Designing a minibinder against an archaeal rubredoxin

The surface this binder covers has two parts: a patch of strands and loops with exposed tyrosines, and a helical face where hydrophobic side chains lie beside lysines and arginines. The target is a rubredoxin from unclassified archaea, and the 84-residue minibinder meets it mainly through its second and third helices. All structures and binding changes here are computed predictions, not measurements.

Target sequence: MVLYQCQNCGYVSDYAVTVCPKCGSKNIKKFSGKEEKLIKKSRKTNYLHMKLTRFLVKIKKYAENGVKENLDPACVKIFKEVEHNCYESYQKIVAELQTHMKGKKWG

Starting binder: MSEKEKKKFIKRVEKMQERLQKVVEKKKGKKSPFLKEVVSRAETNLKEALNQIKNAIKDPKKAEKYLKELEMKVEMAIDMLLTQ

Co-folded model of the target and the binder:
Amino acid sequence: MVLYQCQNCGYVSDYAVTVCPKCGSKNIKKFSGKEEKLIKKSRKTNYLHMKLTRFLVKIKKYAENGVKENLDPACVKIFKEVEHNCYESYQKIVAELQTHMKGKKWG
Amino acid sequence: MSEKEKKKFIKRVEKMQERLQKVVEKKKGKKSPFLKEVVSRAETNLKEALNQIKNAIKDPKKAEKYLKELEMKVEMAIDMLLTQ
Repeated sequence: MVLYQCQNCGYVSDYAVTVCPKCGSKNIKKFSGKEEKLIKKSRKTNYLHMKLTRFLVKIKKYAENGVKENLDPACVKIFKEVEHNCYESYQKIVAELQTHMKGKKWG
Repeated sequence: MSEKEKKKFIKRVEKMQERLQKVVEKKKGKKSPFLKEVVSRAETNLKEALNQIKNAIKDPKKAEKYLKELEMKVEMAIDMLLTQ
């Protein structure tokens, strides 16, 4: 399978196109074999990152509810730590995915 | 591939389009430039898939592999919208 990228908007097509289906540009370049391999391999990694963001949001919600229950300071401390860790991980994942989109690890 | 198989693949792509658009409509708040781009690329992938299934792909096994990768891309867009 050979991949092509619009040089105007970054859209990646699995098929040879003369006009970008997203933005209409004719500036299309074929990926090298090495670049294609990296993009195809990144698809599963990006999917897993995204699945983690969904789980982290759910875990963070449970932690927020645990803080609201306010049983005792030790429980509240644990819930707040989990809440913080979920937020940090979420932010790291989103930042990483942005670099993937800019760095030919998205397509 | 048979006309029956082609119609089945088209219906799968159309269901993905419907699901994505429902989530986009549900999440009308401000979207980051990154989220907008993820969604836009997924929408374009879906349009291109319809074109390819209708006009170019003849091997049903090739079509199935293509649609499985498409489903991952659409699910990523949906997941990002839902975590906003």

The first variant makes the swap T44S in the binder's second helix, where threonine touches the target's Y11, P21 and K22. The swap is predicted to be tolerated, but with no gain it is not kept. Serine still reaches Y11 and K22, and binder E48 picks up P21, so the missing methyl group seems to matter little.

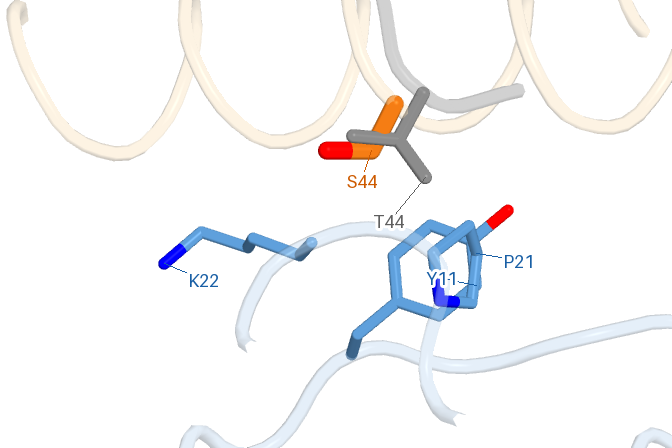
T44S beside the target's Y11, P21 and K22, with the old side chain gray, the new one orange and target residues blue. In every panel, a dashed line is a polar contact in that particular model; only those that persist from model to model count as bonds in the text.

One helical turn along, E48A replaces a glutamate that hydrogen bonds to the target's Y11 and S13. Predicted affinity is about the same, and the starting design stays. Alanine gives up both bonds and touches target Y15 instead. Exposed hydrogen bonds compete with water, which may explain why these appear dispensable.

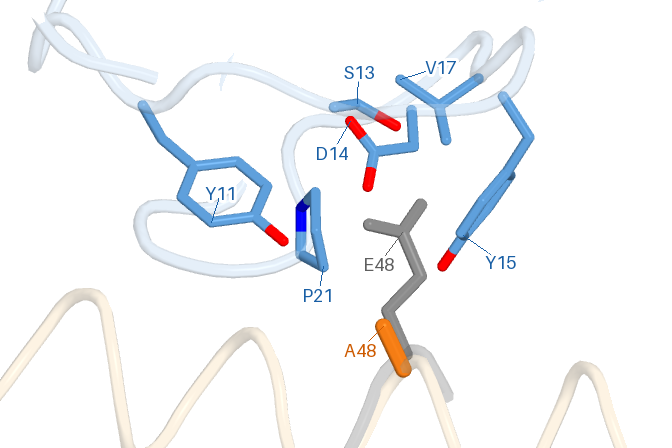
E48A with the target's Y11, S13, Y15 and P21.

R41Y changes a second-helix arginine that hydrogen bonds to the backbone of target G10 and lies against G10, Y11, K22 and M101. This variant is predicted to bind far worse. Tyrosine contacts the target's Y11, W106 and G107 and bonds to the V12 backbone, while binder E48 loses its hydrogen bonds. A rigid ring probably cannot copy the way arginine bridges G10 and M101.

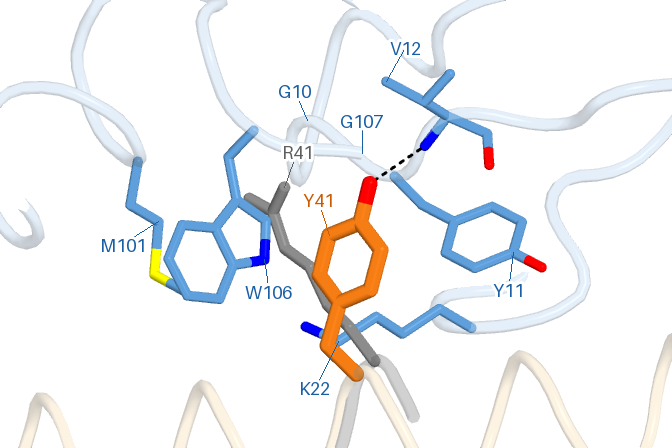
R41Y among the target's G10, Y11, V12, M101 and W106.

F34Q and T44D come together. Binder F34 sits against the target's L97, Q98, M101 and W106, and T44 against Y11, P21 and K22. The pair ranks far lower. The complex cannot be modelled with confidence, so there are no new contacts to read. Taking a phenyl ring out of a hydrophobic cluster is a plausible cause, but the aspartate could also contribute.

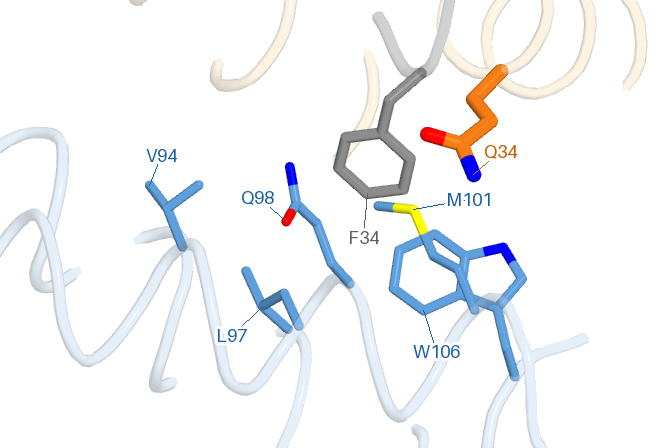
F34Q with the target's V94, L97, Q98, M101 and W106.

R41E reverses the charge of the binder arginine that spans target G10 and M101. Predicted affinity is lower. Glutamate hydrogen bonds to target W106 but keeps none of the arginine's contacts. It is shorter and cannot donate a hydrogen bond to a backbone carbonyl, which likely makes it a poor substitute.

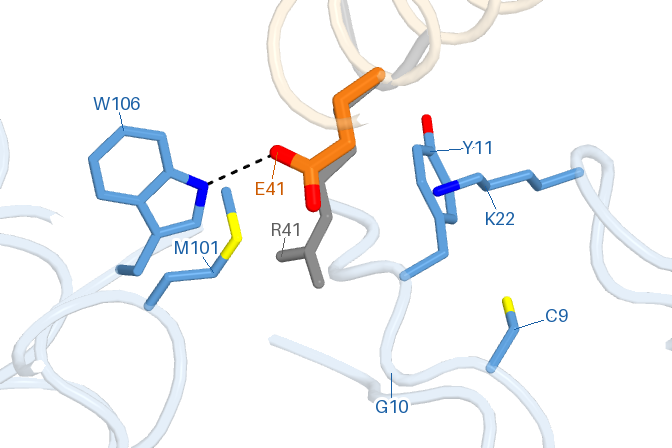
R41E near the target's G10, Y11, K22, M101 and W106.

The next variant combines R41Y with E48S, replacing the binder's partners for the target's G10 backbone and for Y11 and S13. It is predicted to bind far more weakly. Tyrosine again lies by target W106 and G107, and serine only grazes Y11. The result resembles R41Y alone, so a smaller neighbor offers no evident rescue.

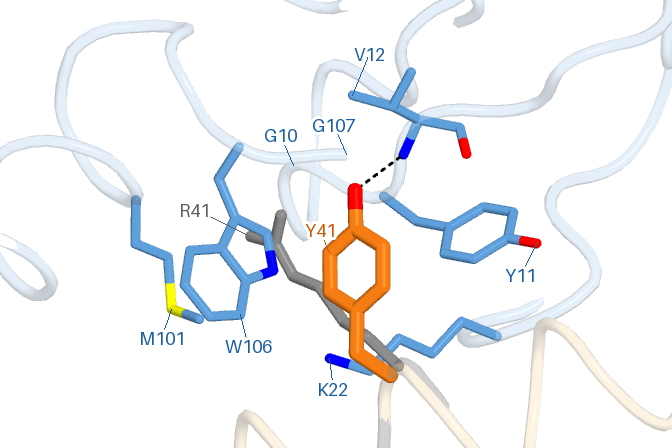
R41Y, from the variant with E48S, beside the target's Y11, V12, W106 and G107.

At the end of the second helix, Q52Y replaces a glutamine resting on target Y15. The variant ranks about level with the starting design and is not kept. The new ring also rests on Y15, and binder E48 shifts its hydrogen bonds from Y11 and S13 to Y15, apparently an even exchange.

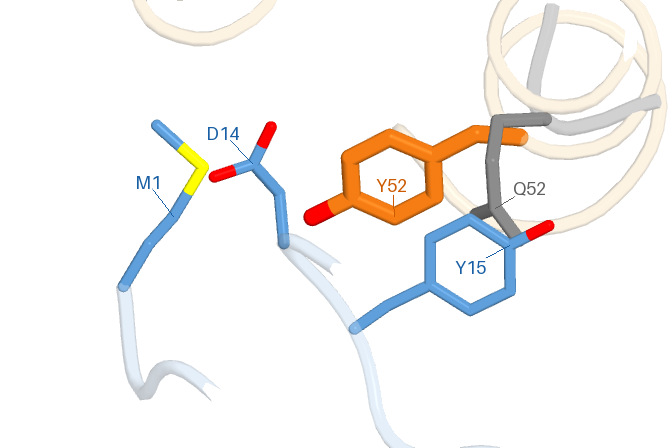
Q52Y with the target's M1, D14 and Y15.

Q52H changes that same neighbor of target Y15, together with M76T in the third helix, where methionine touches the target's N46, Y47, M50 and W106. Predicted affinity is higher, and this becomes the best design so far, carrying both swaps forward. Histidine stays on Y15, while threonine keeps N46, M50 and W106 and lets go of Y47. A compact side chain may let the helix seat better, but neither swap is tested alone, so the credit belongs to the pair.

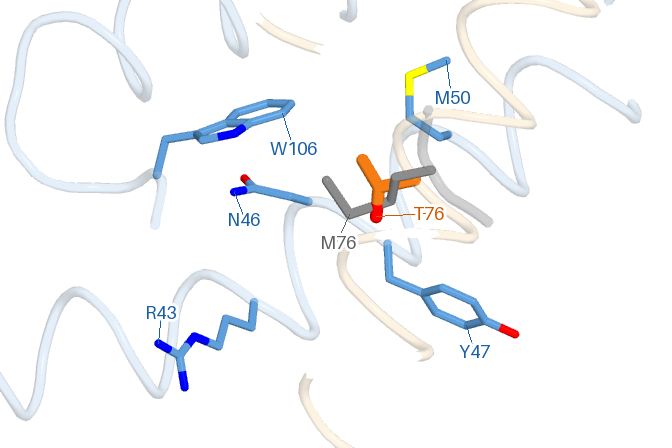
M76T, from the variant with Q52H, among the target's N46, Y47, M50 and W106.

On this new background, H52W enlarges the binder ring that touches target Y15. Predicted binding is essentially unchanged, and histidine stays. Tryptophan reaches target M1 as well as Y15, but extra contact at this edge seems to be worth little.

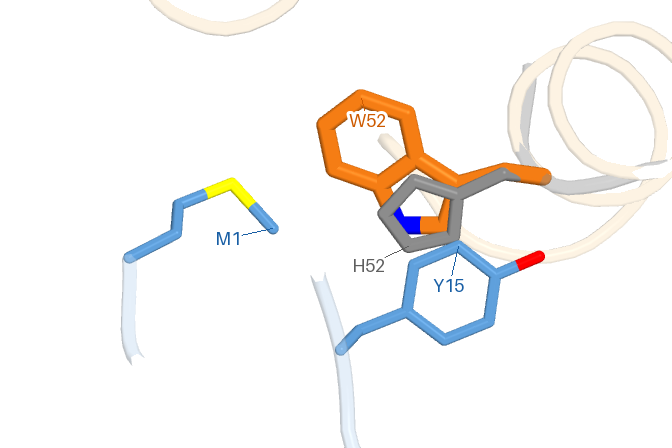
H52W beside the target's M1 and Y15.

E48I is paired with E75D. Binder E48 here bonds to target Y15 and touches P21, while E75, in the third helix, lies against Y47 and forms a salt bridge with K51. The combination is predicted to be damaging. Isoleucine contacts the target's Y11, Y15 and P21, and the shorter aspartate keeps Y47 but loses K51. Since alanine was tolerated at position 48 earlier, the broken salt bridge is a reasonable suspect, though the bulk of isoleucine could also be at fault.

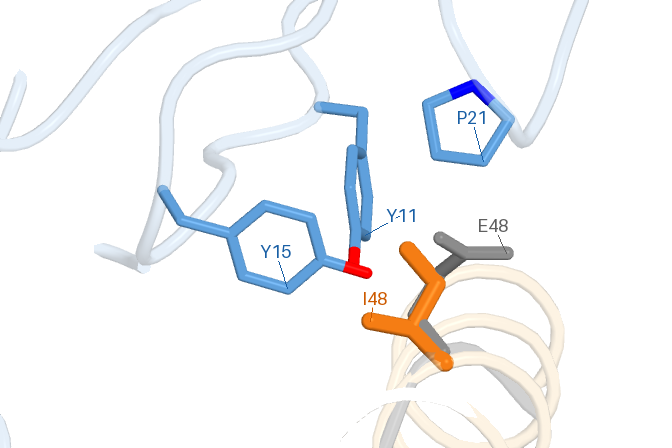
E48I, from the variant with E75D, with the target's Y11, Y15 and P21.

M80Y replaces a third-helix methionine that touches the target's M50 and W106. The swap is predicted to be advantageous, and it joins Q52H and M76T in the best design so far. Tyrosine keeps M50 and trades W106 for V94, while binder T83 now rests against target Y90 and bonds to its side chain. The ring probably fits the hydrophobic space between the target's helices better than methionine does.

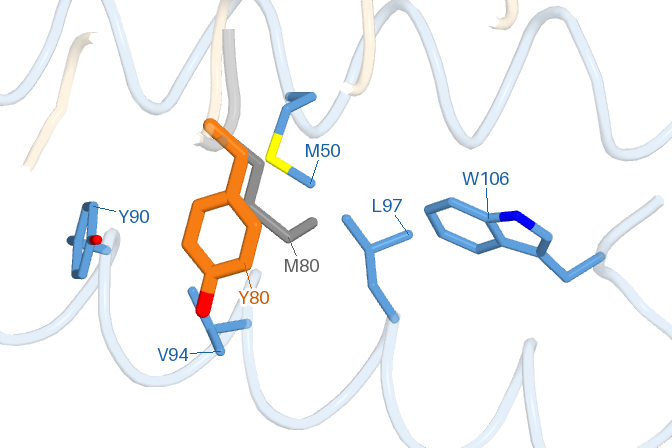
M80Y among the target's M50, Y90, V94 and W106.

E37D and Y80W are then tried together. Binder E37 forms a salt bridge with target K22 and touches M101, and Y80 lies on M50 and V94. This variant is predicted to bind worse. Aspartate keeps both partners, while tryptophan spreads over the target's M50, L97, Q98, M101 and W106, and binder F34 loses V94 and L97. The larger ring may crowd F34 out of place, although the effects of the two swaps are not separated.

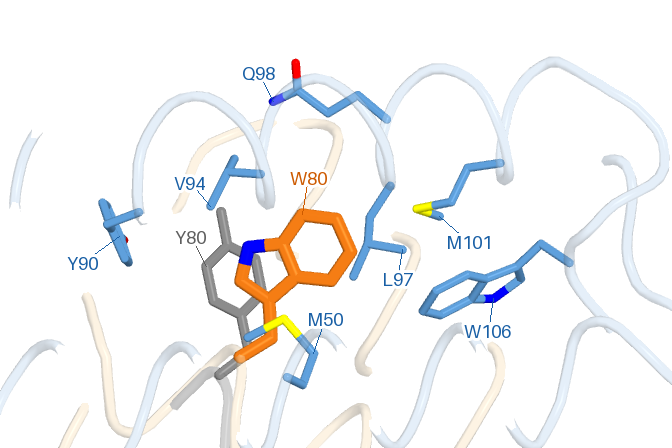
Y80W, from the variant with E37D, among the target's M50, L97, Q98, M101 and W106.

R41Y is now combined with E69S. The binder's arginine contacts target G10, K22 and M101, and its third-helix glutamate forms a salt bridge with target R43. The pair ranks lower than the best design so far. Tyrosine turns to the target's W106 and G107, serine only brushes D14 and R43, and binder F34 again slips off V94 and L97. Losing the arginine could be explanation enough, leaving the value of the salt bridge uncertain.

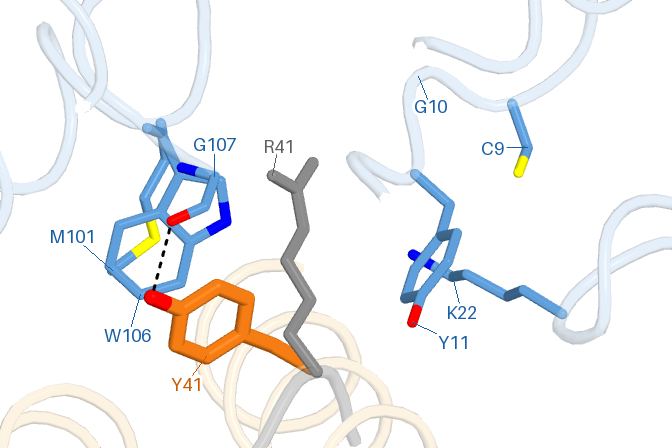
R41Y, from the variant with E69S, near the target's G10, K22, W106 and G107.

D59S alters a binder loop residue with no lasting target contact, and the accompanying T83S alters a threonine that touches the target's T53, R54, V57 and Y90. Both are predicted to be tolerated as a pair, and neither is kept. Serine 83 loses R54 and V57 but retains T53 and the hydrogen bond to Y90, suggesting that the hydroxyl may matter more than the methyl group.

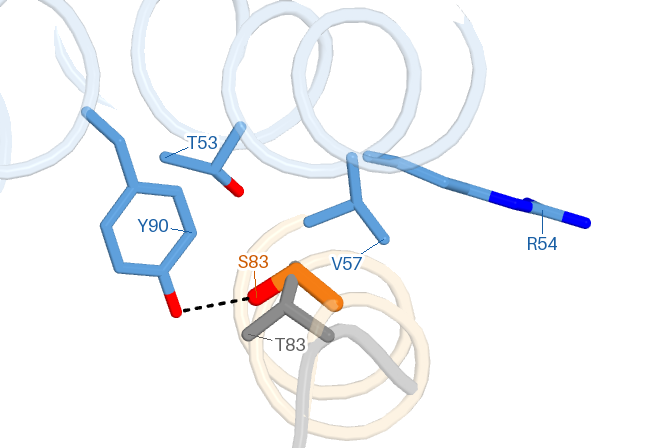
T83S, from the variant with D59S, with the target's T53, R54, V57 and Y90.

T44S is tried on the current background, where threonine still touches the target's Y11, P21 and K22. Predicted affinity holds about steady, and threonine stays. Serine gives up P21 and adds a backbone hydrogen bond with Y11, so either small hydroxyl side chain seems to serve.

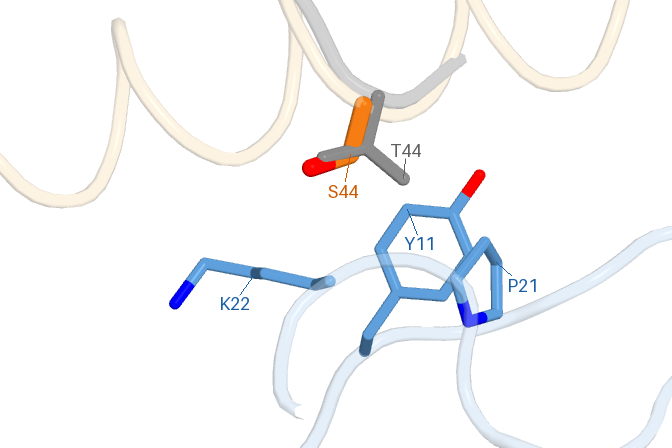
T44S next to the target's Y11, P21 and K22.

R41Y is also tried alone here, removing the arginine from the target's G10, K22 and M101. The variant is predicted to bind more weakly. Tyrosine touches target Y11, K22, W106 and G107 and bonds to the V12 backbone. These contacts apparently do not make up for G10 and M101, which every replacement at this position loses.

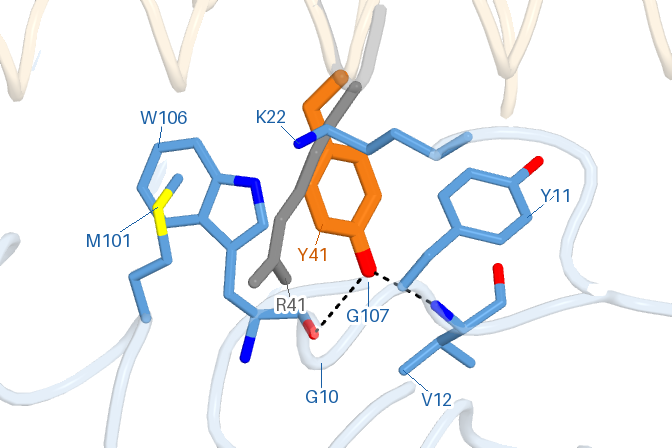
R41Y with the target's G10, Y11, V12, K22 and W106.

The best design overall carries Q52H, M76T and M80Y. It is predicted to bind far better than the starting design, and its interface is modelled with confidence.

Final binder: MSEKEKKKFIKRVEKMQERLQKVVEKKKGKKSPFLKEVVSRAETNLKEALNHIKNAIKDPKKAEKYLKELEMKVETAIDYLLTQ

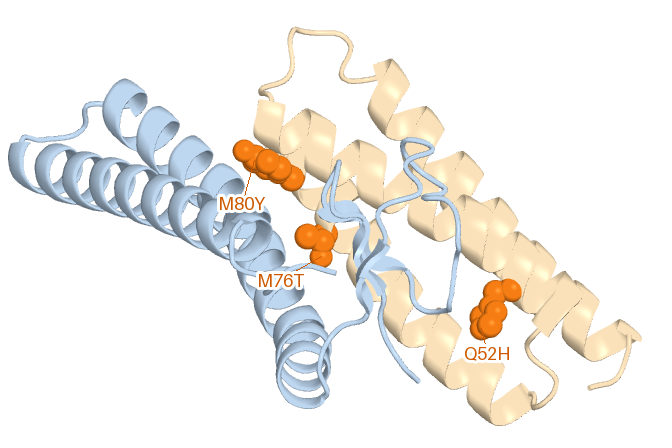
The whole final complex, with the target pale blue, the binder pale orange and side chains that differ from the start as orange spheres.

The predictions favor a binder that covers the target's hydrophobic cluster of M50, V94, L97, M101 and W106 with well-fitted rings. Tyrosine at binder position 80 has the most direct support, and phenylalanine at 34 appears worth keeping beside it. Threonine at 76 is favored in combination with histidine at 52. At the junction with the target's strands, the predictions favor arginine at 41, reaching both the G10 backbone and M101.

Around this core, the best model sets binder E37, E69, E75 and D79 against the target's basic K22, R43, K51 and R54, though no salt bridge is tested in isolation. Positions 44 and 83 appear to accept either serine or threonine, 48 accepts alanine, and 52 takes several rings. The predictions argue against tyrosine or glutamate at 41. With less certainty, because these swaps came in pairs, they also argue against a polar residue at 34, tryptophan at 80 and a shortened acid at 75.